# Editing a minibinder against the acetolactate synthase small subunit

A leucine on one of the target's helices marks this site, with three hydrophobic side chains of the starting binder converging on it. The target is the small subunit of acetolactate synthase from candidate-phyla bacteria, and the binder is a 65-residue miniprotein. All structures and binding effects described here are computed, not measured.

Target: MFKIIIATVSNTPGVLNQVSSLLRRRNFNICSLTVAPMIDKNFSKMIINLEEGVDATQVSKHLHKLINVLKVSIYNGDSTDIILHESLFLKVNATRASRAEVLQFGAVYNATIVNLNNKDITFQYSAHPDKIQEFIEIMTTFGIKDVVQSGITAIGK

Starting binder: GEFPERYFDFLYSDPVEEFFEKFEKKQKEEGNEVTLFIKFKDNKLKLVIVDKDGEPLEEREVERN

Backbone model:
Amino acid sequence: MFKIIIATVSNTPGVLNQVSSLLRRRNFNICSLTVAPMIDKNFSKMIINLEEGVDATQVSKHLHKLINVLKVSIYNGDSTDIILHESLFLKVNATRASRAEVLQFGAVYNATIVNLNNKDITFQYSAHPDKIQEFIEIMTTFGIKDVVQSGITAIGK
Amino acid sequence: GEFPERYFDFLYSDPVEEFFEKFEKKQKEEGNEVTLFIKFKDNKLKLVIVDKDGEPLEEREVERN
């Protein structure tokens, strides 16, 4: 079972390098890292998806030693105590032959059309990571021109 | 036979450091309204900065040797 760490960090230059150097030096393997703004603009949330088998308590312990890390919380990735979310921009080929079907799948997933022209349609879609993957897979049959996939964002309940 | 991915996530530090500097610069310019995403997939490190609306501002891909 993988773990997710949510840390509050100060927006001090070099904090990203401090955290990434710590993870590297301690051989704490990760799957993703997200740094997102907080309402208080002096701080950011750092969301770290740890690879399965990494000792999250040790990661938290070392992170707390960094002067710019103010708070660290640990969650199990499948816990009901956390809400997981991912965002996607997906540009899909939409020929005259395929356009109607592409639009229908977009509607089924409640994806938002953010651009369209005579060659392609660009969707914005936000959902649980499993749904994001599902949407990409179903659209693959039409040809994907471009994908910008966020990392995982998460908030504790 | 395992190849844990932990070393590959950080082996290409110079490009990652450059991208972190871009992010920090954009934080100042955008009033801390940008988000950095880093993801390891398919033997590549993908980095993206998005604005408050989720629109991509910068993207980078870093491969192993």
């Amino acid at each position: 079972m993988f773990k997710i760490i949510i840390a509050t960090v100060s927006n001090t230059p070099g904090v990203l390098n401090q955290v990434s150097s710590l993870l590297r030096r301690r051989n704490f393997n990760i799957c993703s890292l997200t740094v997102a703004p907080m309402i208080d603009k002096n701080f950011s949330k750092m969301i770290i998806n740890l690879e399965e088998g990494v000792d999250a308590t040790q990661v938290s312990k070392h992170l707390h030693k960094l002067i710019n890390v103010l708070k660290v919380s640990i969650y199990n990735g499948d816990s009901t105590d956390i809400i997981l979310h991912e965002s996607l921009f997906l540009k899909v080929n939409a020929t005259r032959a395929s356009r109607a079907e592409v639009l229908q799948f977009g509607a089924v997933y409640n994806a938002t059309i953010v651009n369209l022209n005579n060659k392609d349609i660009t969707f914005q879609y936000s959902a649980h990571p499993d749904k994001i993957q599902e949407f990409i897979e179903i659209m693959t049959t039409f040809g994907i021109k471009d994908v910008v996939q966020s990392g995982i964002t998460a908030i504790g309940k | 036979g395992e190849f844990p991915e932990r070393y590959f996530d950080f082996l290409y530090s110079d490009p990652v450091e450059e991208f972190f500097e871009k992010f920090e610069k954009k934080q100042k310019e955008e009033g801390n309204e940008v988000t950095l995403f880093i993801k390891f997939k398919d033997n590549k490190l993908k980095l993206v900065i998005v604005d408050k609306d989720g629109e991509p501002l910068e993207e980078r891909e870093v491969e192993r040797n």

That leucine is the target's Leu16. Nearby, the binder's first strand pairs with the target's strand at Cys31, Leu33 and Val35. Each round edits the running best and is compared with it.

## 1. Positions 20, 32 and 37

For binding to the target, combining phenylalanine 20 to leucine, asparagine 32 to isoleucine and phenylalanine 37 to tyrosine is predicted to be very harmful. In the starting binder, Phe20 rests on the target's Leu16 helix, loop residue Asn32 hydrogen-bonds to target Asn11, and Phe37 covers target Thr34 and Ser150. The variant has no reliable placement, so no single edit can be blamed. All three are dropped.

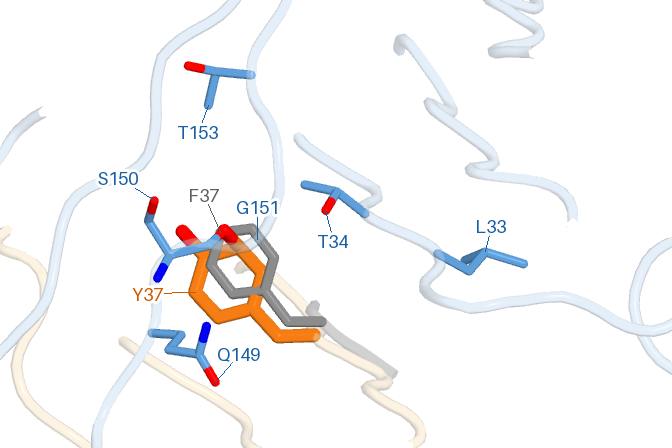
Phenylalanine 37 to tyrosine, with the old side chain gray, the new one orange and target residues, including Thr34 and Ser150, blue. Throughout, dashed lines are the polar contacts of just the one model drawn; the text goes by what most predictions agree on, which may be fewer bonds.

## 2. Position 39

If the binder is given lysine 39 to leucine, it is expected to bind about as well. This first-strand position trades a salt bridge with target Glu86 for packing against target Gln149, suggesting that the charge pair is dispensable. The edit is not kept.

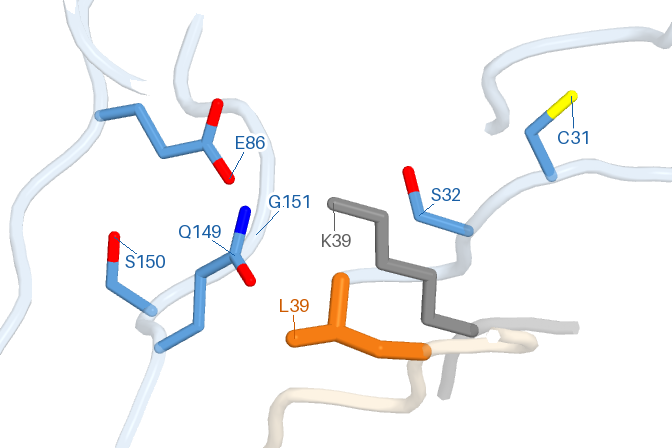
Lysine 39 to leucine, with target Glu86 and Gln149.

## 3. Position 6

With arginine 6 to lysine, the binder is computed to hold the target about as firmly. The loop arginine has a backbone hydrogen bond to target Asn29, which lysine only grazes, while binder Leu11 gains contact with target Ser20. Arginine stays.

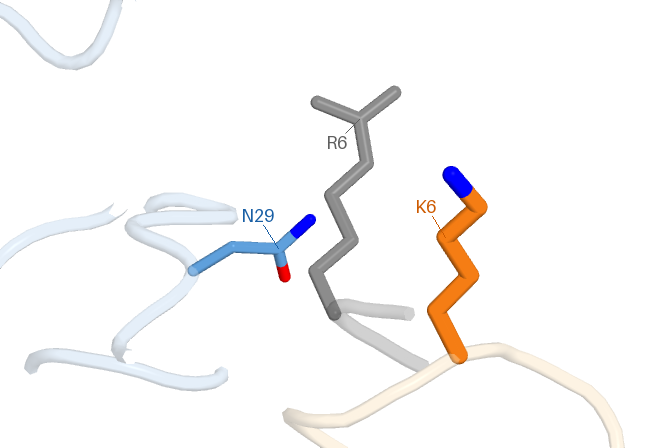
Arginine 6 to lysine near target Asn29, with the old binder laid onto the new pose.

## 4. Position 24

Glutamate 24 to aspartate is predicted to be inconsequential for binding. From the binder's second helix, glutamate packs against target Pro13 and hydrogen-bonds to the backbone of target Gly14. The shorter aspartate hardly reaches either, so these contacts appear to contribute little. The edit is dropped.

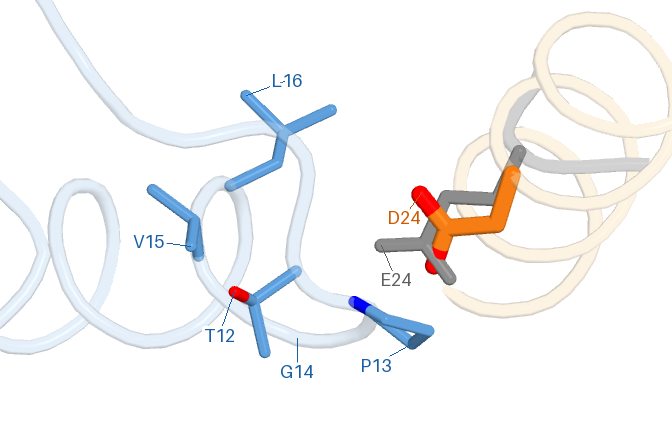
Glutamate 24 to aspartate, with target Pro13 and Gly14.

## 5. Position 6

Given arginine 6 to glutamine, the binder will likely bind much as before. Glutamine loses the bond to target Asn29 and makes no lasting contact. Together with round 3, this suggests that neither the bond nor the positive charge is essential. The running best is unchanged.

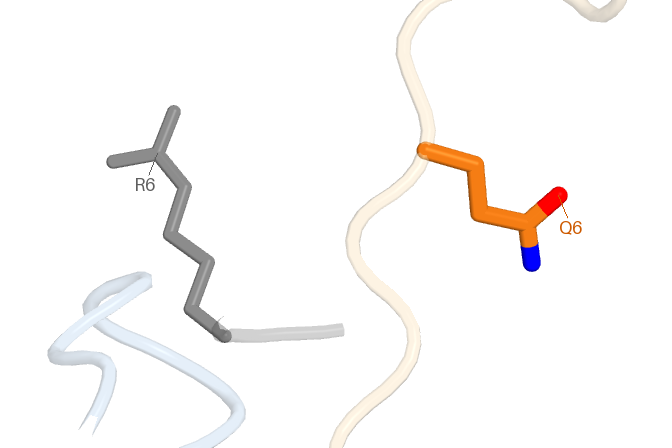
Arginine 6 to glutamine, with the old binder laid onto the new pose and no target residue near enough to draw.

## 6. Position 23

With phenylalanine 23 to tyrosine, the binder's modelled hold is about the same. Both rings pack from the second helix against target Leu16 and Val35, and the added hydroxyl is apparently tolerated without benefit. Phenylalanine is retained.

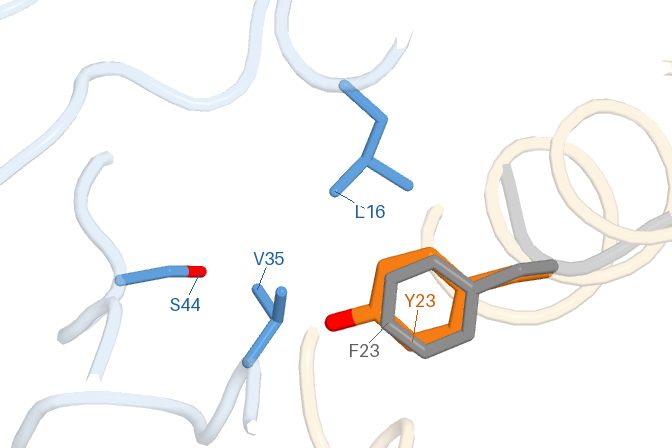
Phenylalanine 23 to tyrosine, with target Leu16 and Val35.

## 7. Position 48

For binding, valine 48 to leucine is predicted to be beneficial. Valine, on the binder's second strand, only brushes target Val148 and Gln149. Leucine reaches one carbon further and packs against Val148, plausibly closing a hydrophobic gap. This design becomes the running best.

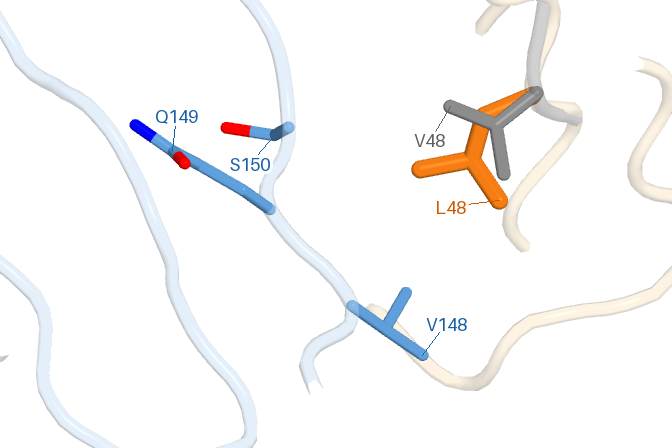
Valine 48 to leucine, with target Val148 and Gln149.

## 8. Positions 8 and 38

If the binder is given phenylalanine 8 to valine and isoleucine 38 to methionine, it is expected to bind better. On the first helix, valine keeps the ring's contacts with target Arg24 and Asn29 but gives up Asn27 and Phe28, and binder Arg6 now meets target Asn27. On the first strand, methionine preserves isoleucine's backbone pairing and packing with target Leu33. These contacts do not explain the gain or assign it to either edit. Both carry forward.

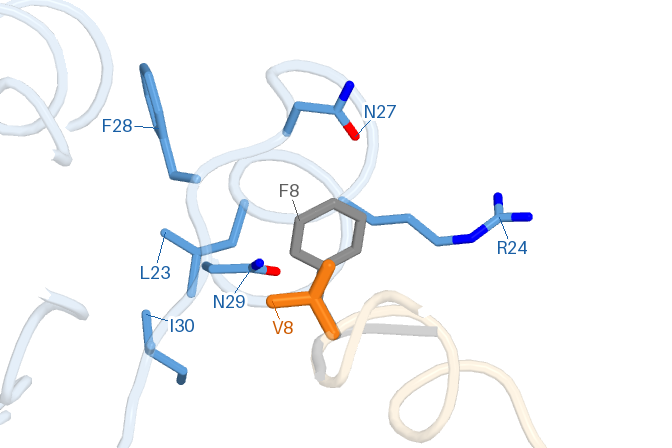
Phenylalanine 8 to valine, with target Arg24, Asn27, Phe28 and Asn29.

## 9. Position 37

With phenylalanine 37 to serine, the binder is computed to hold the target less firmly. The ring lies across target Thr34, Ser150, Gly151 and Thr153, whereas serine scarcely reaches this surface and is probably too small to cover it. Binder Asp9 also loses a salt bridge to target Arg24. The edit is discarded.

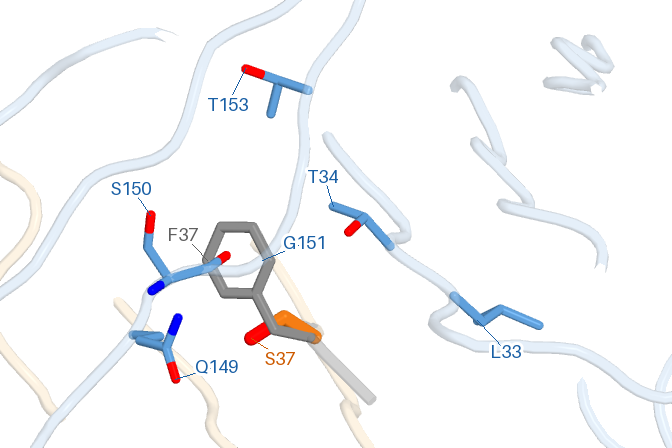
Phenylalanine 37 to serine, with target Thr34, Ser150, Gly151 and Thr153.

## 10. Positions 36, 39 and 56

Together, leucine 36 to isoleucine, lysine 39 to leucine and proline 56 to tyrosine are predicted to be very harmful to binding. Isoleucine keeps the first strand's contacts with target Leu16 and Val35, and binder Leu39 again swaps target Glu86 for Gln149. On the third strand, tyrosine loses proline's packing against target Phe89. Since the edit at 39 is neutral in round 2, suspicion falls on the other two, though neither is isolated. None is kept.

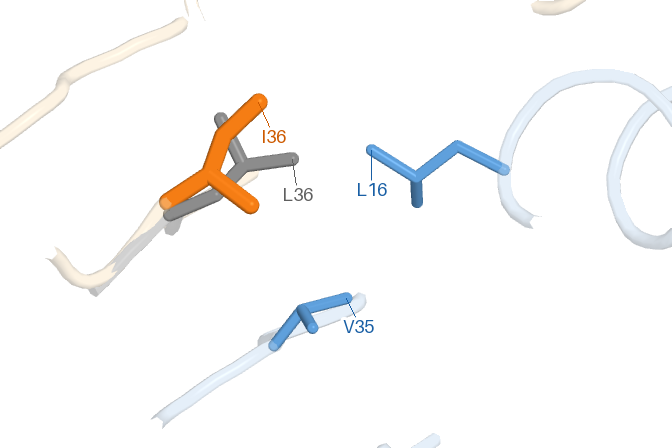
Leucine 36 to isoleucine, with target Leu16 and Val35.

## 11. Positions 36 and 37

Given leucine 36 to phenylalanine and phenylalanine 37 to leucine, the binder will likely bind far worse. The new ring at 36 adds target Leu33 to its contacts, but binder Phe23 loses target Leu16, which may indicate crowding. Leucine at 37 keeps target Thr34 and Ser150 while giving up Gly151 and Thr153. Either edit could be responsible, and both are dropped.

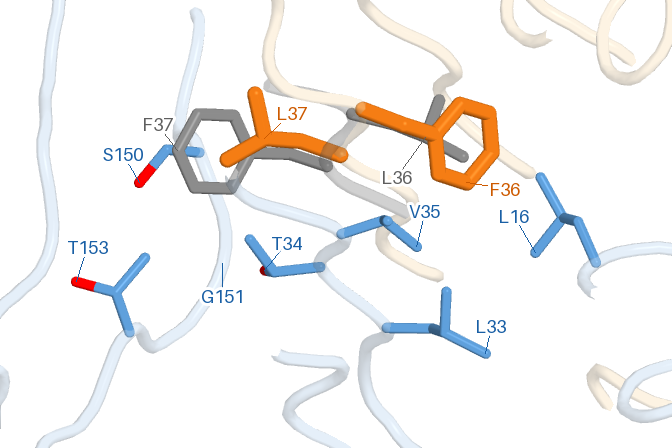
Leucine 36 to phenylalanine and phenylalanine 37 to leucine, with target Leu16, Leu33, Thr34 and Ser150.

## 12. Position 38

With methionine 38 to glutamine, the binder's predicted hold is far weaker, and no dependable docked arrangement emerges. Methionine, like isoleucine before it, packs against target Leu33. Glutamine is similar in length, so the likely problem is a polar amide in a hydrophobic spot within the strand pairing. Methionine stays.

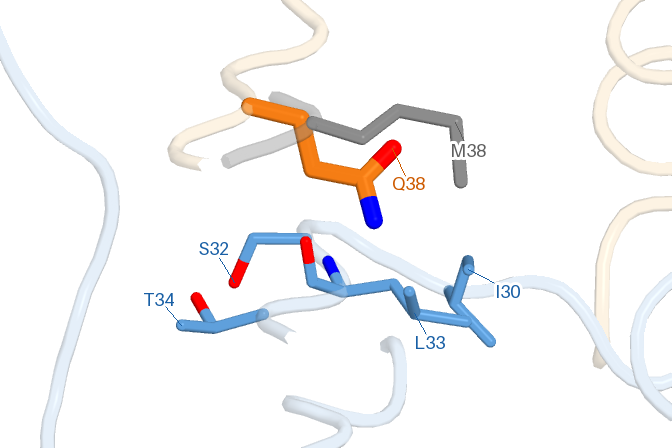
Methionine 38 to glutamine near target Leu33, with the variant laid onto the earlier design's pose.

## 13. Position 27

For binding, glutamine 27 to arginine is predicted to make little difference. Both residues hydrogen-bond from the second helix to target Asn11 and Ser44. Arginine adds packing against Asn11, perhaps offset as binder Glu24 loses target Pro13 and Gly14. The edit is not adopted.

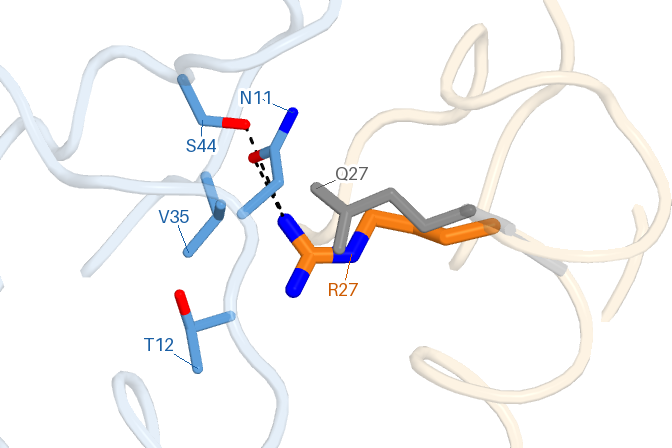
Glutamine 27 to arginine, with target Asn11 and Ser44.

## 14. Position 7

If the binder is given tyrosine 7 to phenylalanine, it is expected to bind far better. In the running best, this first-helix tyrosine only skims target Asn29, Ile30 and Glu51. Phenylalanine packs against target Ile30, Cys31 and Ser32 and gains a backbone hydrogen bond to Asn29. Without a hydroxyl that needs water or a bonding partner, the ring can presumably settle closer. The edit joins the running best.

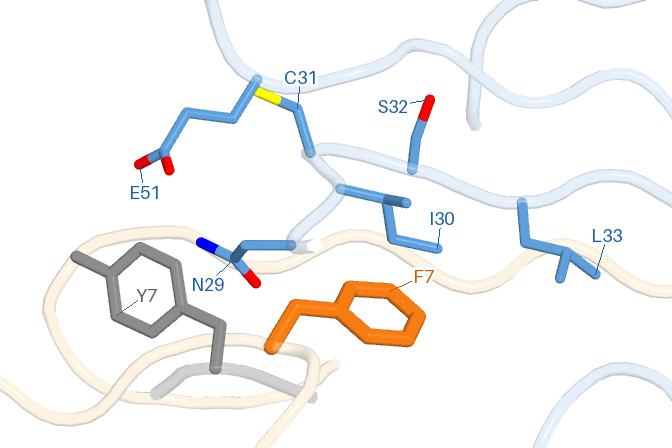
Tyrosine 7 to phenylalanine, with target Asn29, Ile30, Cys31 and Ser32.

## 15. Positions 7, 20 and 41

With phenylalanine 7 to tyrosine, phenylalanine 20 to leucine and lysine 41 to serine, the binder is computed to hold the target far less firmly. Tyrosine loses the packing on target Ile30, Cys31 and Ser32, and binder Arg6 and Val8 lose their contacts with target Asn29. Leucine still meets target Leu16, and serine, on the first strand, forfeits only a faint contact with target Gln133. Round 14 suggests that the restored hydroxyl could account for the loss, although the other edits may contribute. All are discarded.

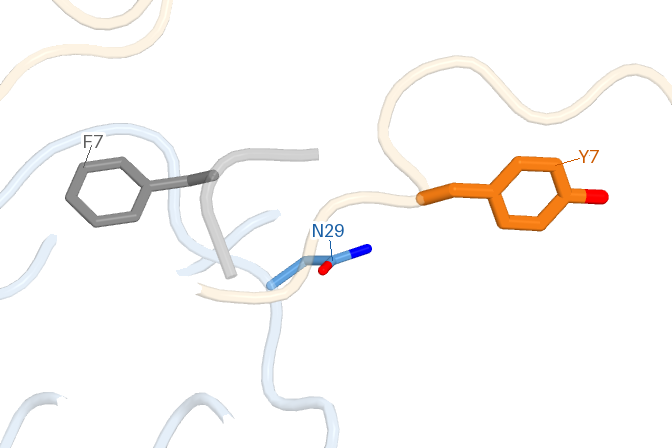
Phenylalanine 7 to tyrosine near target Asn29, with the old binder laid onto the new pose.

## 16. Positions 27, 37 and 39

For binding, combining glutamine 27 to arginine, phenylalanine 37 to histidine and lysine 39 to leucine is predicted to be beneficial. Arginine preserves the bonds to target Asn11 and Ser44. Histidine covers less than phenylalanine but still packs on target Thr34 and Ser150, and adds a hydrogen bond to Thr34. Leucine exchanges the salt bridge for packing on target Gln149 and Gly151, and binder Lys41 gains a hydrogen bond to Gln149. The edits at 27 and 39 are individually neutral in earlier designs, which points to histidine or the combination without separating the two. All three are kept.

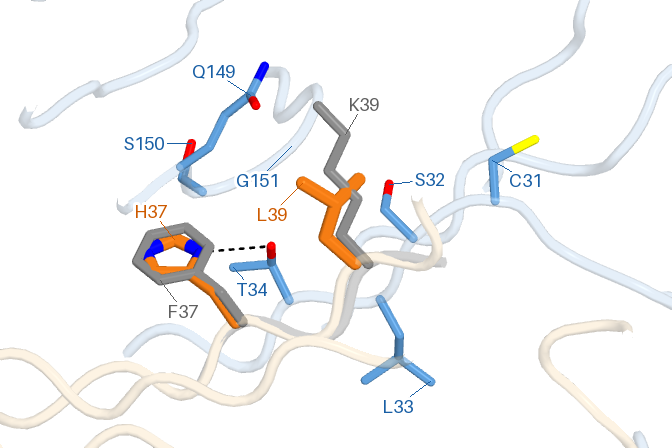
Phenylalanine 37 to histidine and lysine 39 to leucine, with target Thr34, Gln149, Ser150 and Gly151.

## The resulting design and the target's preferences

The design from round 16 is the best overall. It has a confidently modelled interface and is predicted to bind far better than the starting binder.

Final binder: GEFPERFVDFLYSDPVEEFFEKFEKKRKEEGNEVTLHMLFKDNKLKLLIVDKDGEPLEEREVERN

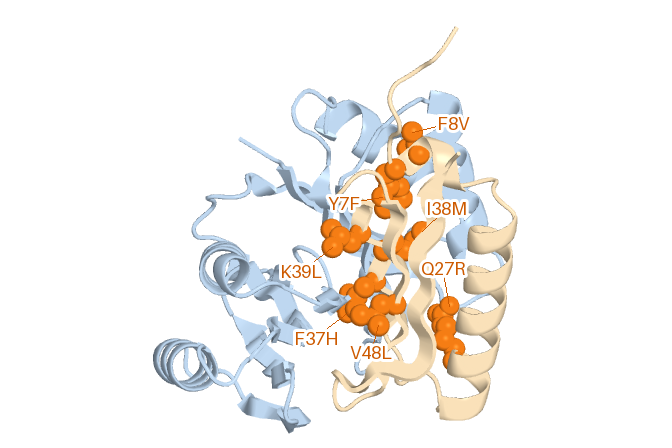
The final complex, with the target pale blue, the binder pale orange and side chains that differ from the start as orange spheres.

The predictions favor a binder whose residues 36, 38 and 40 pair through their backbones with target Val35, Leu33 and Cys31, surrounded by well-fitted nonpolar side chains. The clearest preferences are phenylalanine at 7 against target Ile30 to Ser32, a hydrophobic residue at 38 against target Leu33, and leucine at 48 reaching target Val148. Position 37 appears to need enough bulk to cover target Thr34 and Ser150, with histidine also offering a hydrogen bond. Binder Phe20, Phe23 and Leu36 enclose target Leu16, while positions 6, 24, 27 and 39 tolerate the alternatives tried.

The predictions disfavor tyrosine at 7, glutamine at 38 and serine at 37. Replacing binder Phe20, Asn32, Leu36 or Pro56 also warrants caution, though the evidence there comes only from combined edits.